# A nanobody against a saccharopine dehydrogenase domain

The target is the saccharopine dehydrogenase NADP binding domain-containing protein from Myroides pelagicus, possibly one domain of it: MKDNILIIGGYDKVGRIISKHLTAAFAHKVIIAGRNFQKADALASELDHKAIAYSLDISNCTDIALLDKTKLVIMCIDQKDTAFAKLCIQKQVLYLDITANDLFIEQMALLDQEAIDN

The starting nanobody is: EVQLVESGGGLVQPGGSLRLSCAASGVTGIIAISGWFRQAPGKGREFVATHFSILGASRTNYADSVKGRFTISRDNAGNSVYLQMNSLRAEDTAVYYCLFITAGRSPSDLSRKYWGQGTQVTVSS

Predicted starting complex, target first:
Amino acid sequence: MKDNILIIGGYDKVGRIISKHLTAAFAHKVIIAGRNFQKADALASELDHKAIAYSLDISNCTDIALLDKTKLVIMCIDQKDTAFAKLCIQKQVLYLDITANDLFIEQMALLDQEAIDN
Amino acid sequence: EVQLVESGGGLVQPGGSLRLSCAASGVTGIIAISGWFRQAPGKGREFVATHFSILGASRTNYADSVKGRFTISRDNAGNSVYLQMNSLRAEDTAVYYCLFITAGRSPSDLSRKYWGQGTQVTVSS
Repeated sequence: MKDNILIIGGYDKVGRIISKHLTAAFAHKVIIAGRNFQKADALASELDHKAIAYSLDISNCTDIALLDKTKLVIMCIDQKDTAFAKLCIQKQVLYLDITANDLFIEQMALLDQEAIDN
Repeated sequence: EVQLVESGGGLVQPGGSLRLSCAASGVTGIIAISGWFRQAPGKGREFVATHFSILGASRTNYADSVKGRFTISRDNAGNSVYLQMNSLRAEDTAVYYCLFITAGRSPSDLSRKYWGQGTQVTVSS
């Protein structure tokens, strides 16, 4: 069953905000992923372990089995090409890229920090 | 091919209201993020409002300068986004641009970011 939400770069800036928002809505379904496991694990701990930290380097594509259980990938880091997006599509995973024009995305992150403090 | 058409701009007196619309055609993916940005003469483009709709979880965000005056909304089909602008001020004068970001699930349906052509809003006596 495809049930997980994989957020690549999910512990910095906009990725952090999206991870918190979606974990509140989908406890235990959010995977916070990237090269820096320590940052992912710190965020998962901040969220009372309702999100899962995961070490992932998409440039190597060695963890394709993870996509078999994934409904949606949210890409929060810049990509050089479309290879990973096409792999997600091949695996019937919805793919959302939110890294374009970082200025707009950073403004969203600042506003969401106010909501979190409430 | 996806096309975004903005409308609803115009000339209005201070304190007045306008409703901007942005309609998308040709969209085959899921519109996950929509928003409004604006650009005043001689300035950079700045954030106004966004609407997130990700797997049924939705959230709106506004720039501090427009909170309480502007409301972003989206129709149920998700192909149109609106900006209700109330209590307009001279500093709201700008070209307003809509933005859609889609989630994709096929090669013709990759995640894409789409900007509208812009609609002029002028607040003047």

Numbering is sequential along each chain, not by an antibody scheme. The site is largely hydrophobic. CDR2 covers target I18, L22, F26 and L72, CDR1 and CDR3 meet the strand at L94–L96, and the framework leans on the helix carrying F104 and M108. All structures and binding outcomes here are computed, and none has been measured.

## 1. R105Y and K113P

Together, R105Y and K113P are predicted to reduce binding. In CDR3, the tyrosine extends from target L94 to Q92 and V93, while proline trades target F104 for N101. The pose shifts, and binder F37, F47 and T50 lose helix contacts. The starting sequence remains the working design.

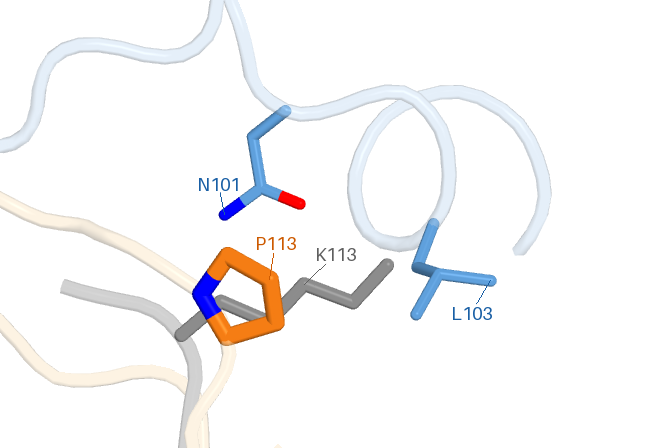
K113P beside target N101 and L103, with the old binder laid onto the new pose (old side chain gray, new orange, target blue). Only one of the repeated predictions is pictured each time, with dashes for its possible hydrogen bonds; the description keeps to bonds found in a majority of the models.

## 2. I54W

Introduced into CDR2, I54W severely impairs predicted binding. The isoleucine rests against target L22, whereas the tryptophan variant cannot be placed reliably. The indole is probably too large here.

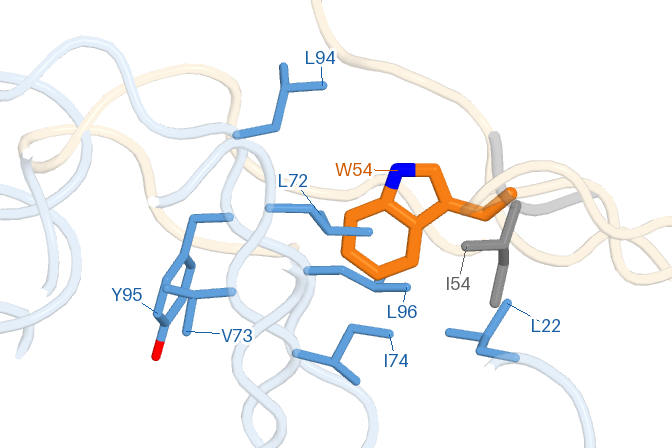
I54W laid onto the earlier pose, near target L22, L72 and I74.

## 3. G104A and K113D

Relative to the working design, G104A with K113D makes the modelled interaction stronger. Alanine preserves the backbone hydrogen bond to target Y95. Aspartate leaves target F104 for the A100–N101 loop and hydrogen-bonds to N101. Binder I33 and T50 now reach F104, though W115 loses it and S111 loses Y95. This variant cannot apportion the credit, and both edits carry forward.

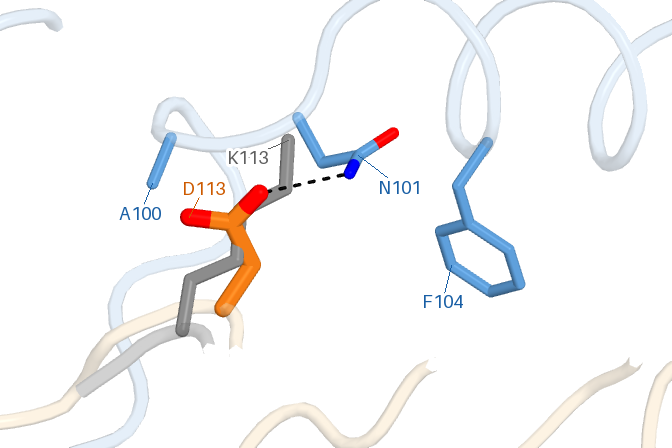
K113D with target A100, N101 and F104.

## 4. I33T

Modelled in the complex, I33T appears to be a weaker binder. This CDR1 residue still touches target F104, but binder F37, T50 and L99 no longer do. A smaller, polar side chain may loosen the hydrophobic cluster around that ring.

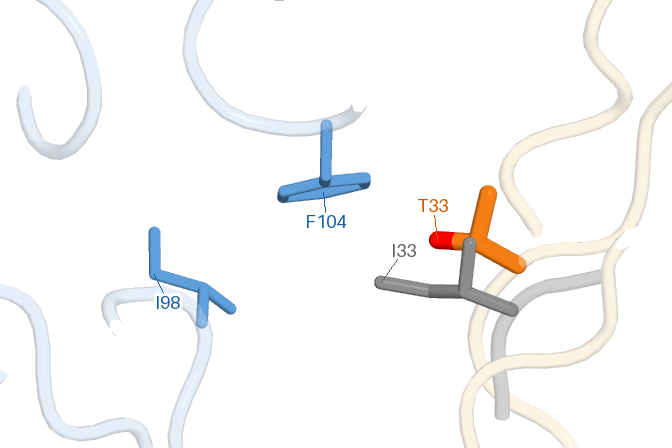
I33T beside target I98 and F104.

## 5. R105H

The prediction for R105H is a sharp drop in binding. Arginine lies against target L94, plausibly using its long aliphatic stem, while histidine only grazes L94 and I89. Binder L110 also comes away from target A85 and I89.

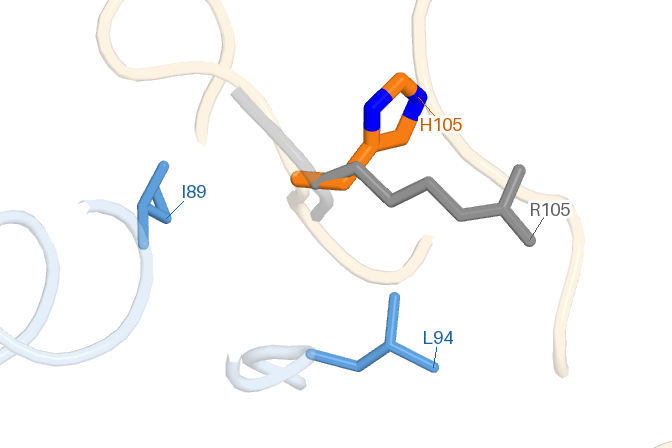
R105H near target I89 and L94.

## 6. S111G and D113L

In CDR3, S111G and D113L greatly impair computed binding, leaving no dependable pose. The serine hydrogen-bonds to the backbone of target D97, and the aspartate to N101. Neither replacement has a polar side chain, so either could be responsible.

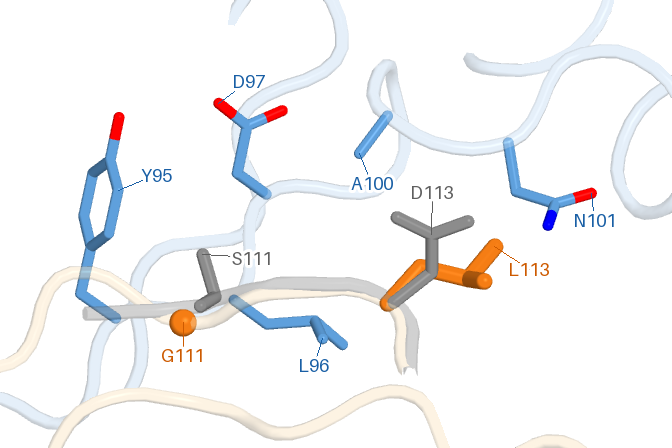
S111G and D113L laid onto the earlier pose, by target D97 and N101.

## 7. P107K and S111Y

P107K with S111Y makes the predicted interaction much weaker, and the placement becomes uncertain. Lysine replaces a rigid proline resting on target I89, while tyrosine puts a large ring where serine fits against L96 and D97. Added flexibility and crowding are both plausible causes.

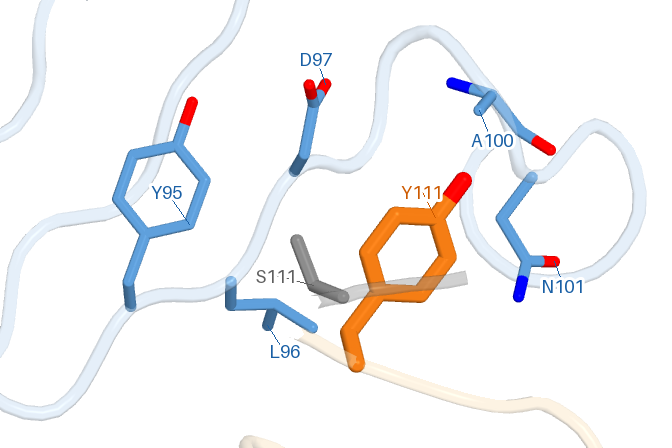
S111Y with target Y95, L96 and D97.

## 8. I30R and D113P

The variant with I30R and D113P is modelled as a far weaker binder, without a trustworthy pose. Arginine brings charge to CDR1's hydrophobic contact with target L94, and proline cannot reproduce the aspartate's bond to N101. Their effects cannot be separated.

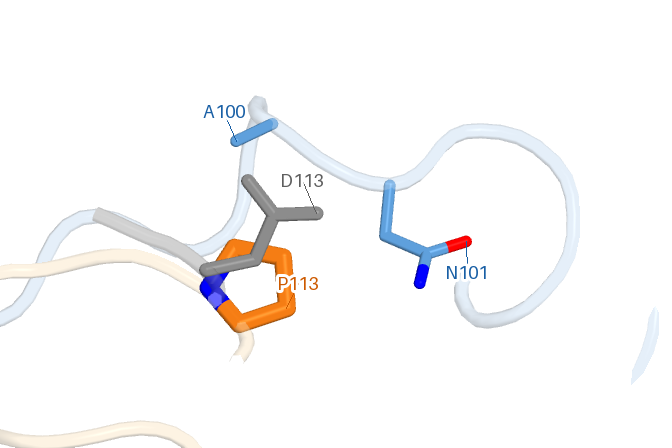
D113P near target A100 and N101.

## 9. F52W

F52W is predicted to enhance binding. In the working design, this CDR2 phenylalanine touches target H21 and M108. Tryptophan keeps both and adds I17, I18 and F104, apparently filling the space between the helices more completely. Although binder L110 loses target A85 and I89, the edit carries forward.

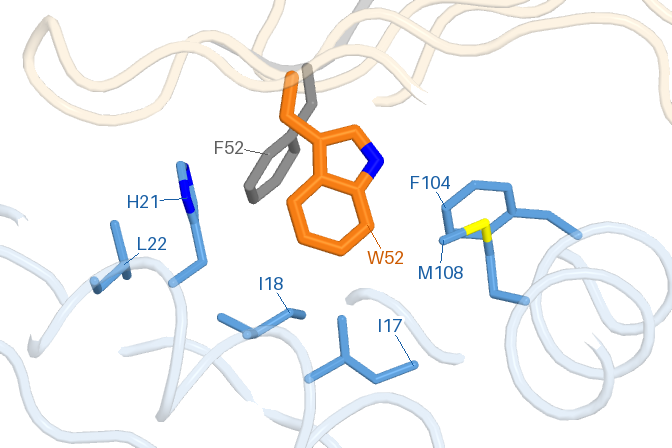
F52W among target I17, I18, H21, F104 and M108.

## 10. A104G

Restoring the original residue with A104G improves predicted binding. Both residues make the backbone bond to target Y95, so the contacts do not explain the gain, though glycine's conformational freedom may help. The reversion is kept, and suggests that K113D drove the improvement in variant 3.

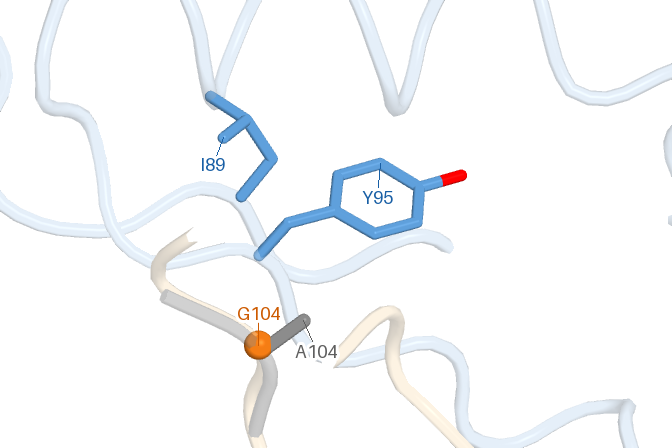
A104G beside target I89 and Y95.

## 11. G104L and S106G

Against the working design, G104L with S106G makes the computed interaction far weaker. Leucine retains the backbone bond and adds side-chain contact with target Y95, while position 106 skims I89 as before. Binder S111 loses Y95 and L96, hinting that CDR3 sits less well.

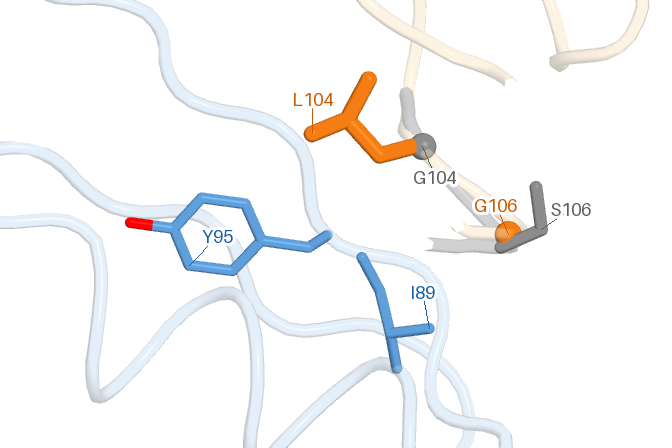
G104L and S106G near target I89 and Y95.

## 12. L110N

As modelled, L110N is a much weaker binder, with no reliable pose. This CDR3 leucine covers target T82 and I89 in the working design, and a polar amide is probably a poor substitute on that surface.

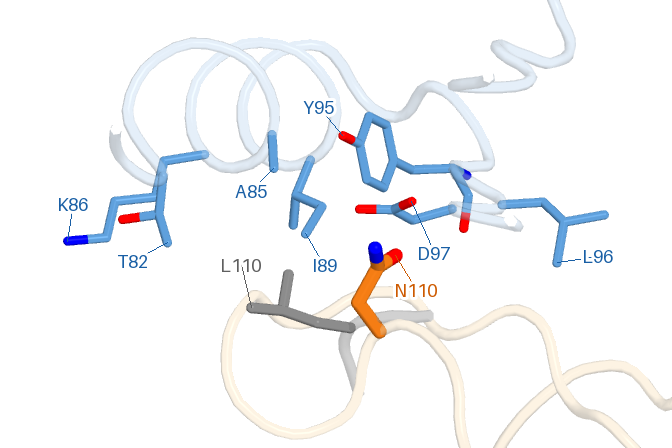
L110N near target T82, A85 and I89.

## 13. G104Y

The computed effect of G104Y is reduced binding. Tyrosine keeps the backbone bond and lies against target I89 and Y95, and binder F37 gains Q107. But binder S111 loses Y95, L96 and its hydrogen bond to D97. The new packing seems to come at the expense of this anchor.

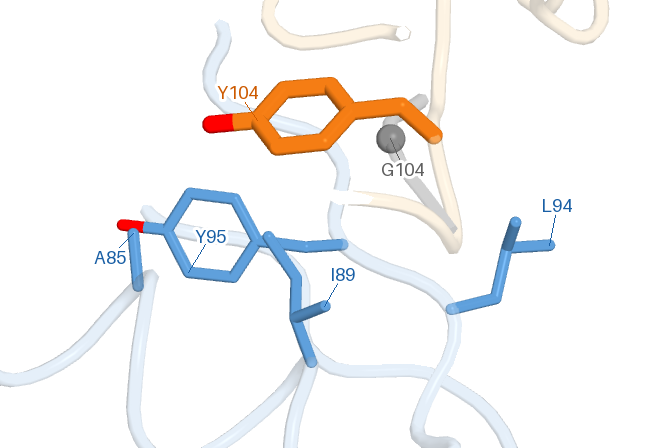
G104Y with target I89 and Y95.

## 14. L55Y and G104S

Introduced together, L55Y and G104S leave predicted binding about unchanged. In CDR2, tyrosine keeps target F26, K71 and L72 but loses I5. Serine maintains the backbone bond to Y95, while binder W52 loses target I17 and F104. The pair seems tolerated, but is not carried forward.

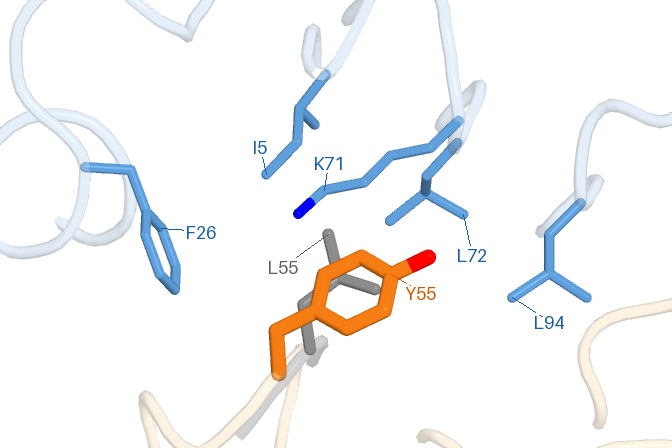
L55Y among target I5, F26, K71 and L72.

## 15. I101E

I101E makes the modelled interaction much weaker, and no convincing pose emerges. This CDR3 isoleucine sits against target F104, so glutamate would probably bury a charge in the hydrophobic cluster.

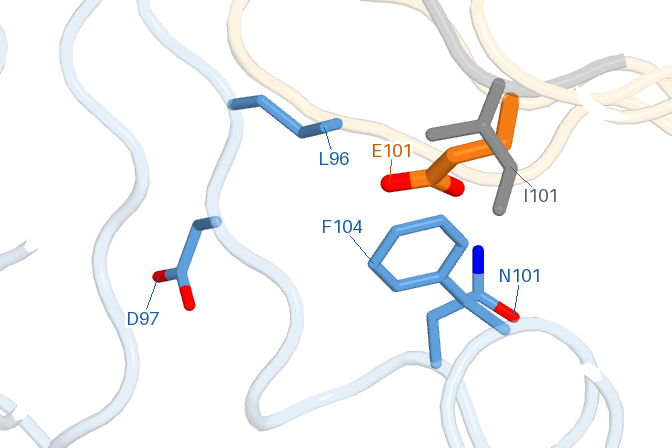
I101E near target L96, D97 and F104.

## 16. A32T and G104L

With A32T and G104L, the binder is expected to be far weaker. CDR1's alanine nestles against target L96, which threonine scarcely reaches. Leucine again keeps the backbone bond and touches target Y95 while binder S111 loses it. That recurrence casts suspicion on G104L, but it is never tested alone.

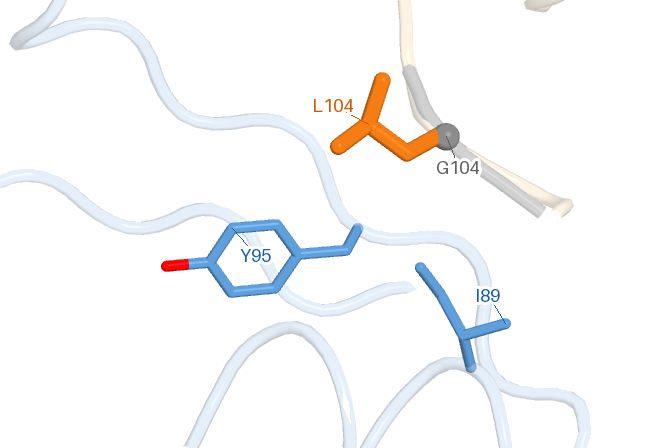
G104L beside target I89 and Y95.

## 17. D113N

D113N is predicted to reduce binding sharply. Asparagine is nearly the same shape as aspartate, yet it loses the hydrogen bond to target N101 and only brushes that residue. The carboxylate, a stronger acceptor, may be what holds this contact.

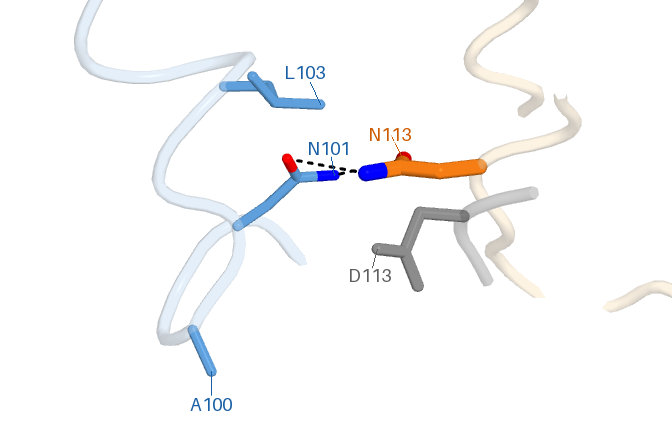
D113N with target A100, N101 and L103.

## 18. T50Q and A103Y

In combination, T50Q and A103Y impair computed binding. CDR2's threonine hardly touches target Q107, whereas glutamine reaches F104. In CDR3, tyrosine spreads from target L96 to L72 and L94, and binder L110 gains K86. However, binder I30 loses L94 and W52 loses F104, so the larger side chains may simply displace established contacts. Neither edit is kept.

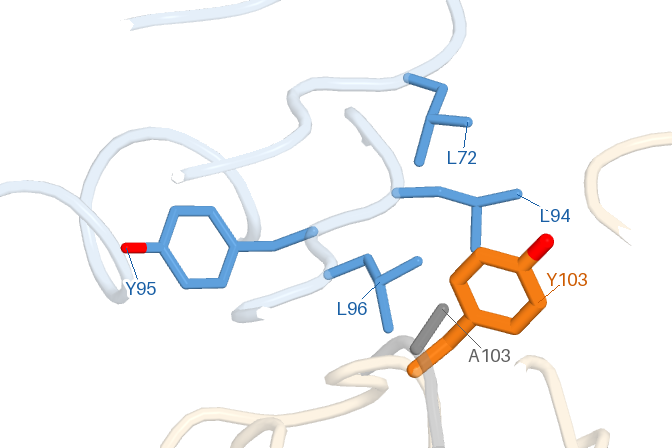
A103Y against target L72, L94 and L96.

## The resulting design

The best design comes from variant 10. It differs from the start by F52W and K113D, has a confidently modelled interface and is predicted to bind far better.

Its sequence is: EVQLVESGGGLVQPGGSLRLSCAASGVTGIIAISGWFRQAPGKGREFVATHWSILGASRTNYADSVKGRFTISRDNAGNSVYLQMNSLRAEDTAVYYCLFITAGRSPSDLSRDYWGQGTQVTVSS

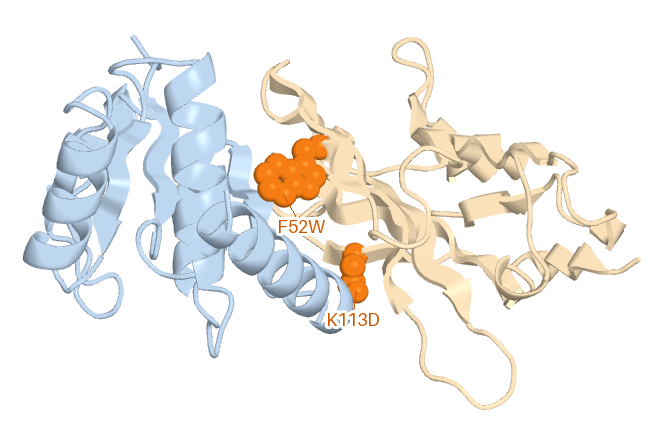
The final complex, with the target pale blue, the binder pale orange and the changed side chains as orange spheres.

## What this target wants

The predictions favor hydrophobic side chains matched to the available space. Tryptophan at binder position 52 spans target I17, I18, H21, F104 and M108, while isoleucines at 33 and 101 also meet F104. Binder I54 suits target L22, binder L110 covers T82 and I89, and R105 does better than histidine against L94.

The favored polar contacts are specific: aspartate at binder 113 bonding to target N101, and the backbone at binder 104 pairing with Y95. Glycine is preferred there, though serine appears tolerated alongside L55Y. Binder S111 also bonds to the D97 backbone and looks worth keeping, although it is only replaced in paired edits.

The models argue against bulk at binder 54 and 104, polar or charged replacements at 33, 101 and 110, and even a neutral amide at 113. Extra contacts look useful mainly when they leave the rest of the interface seated.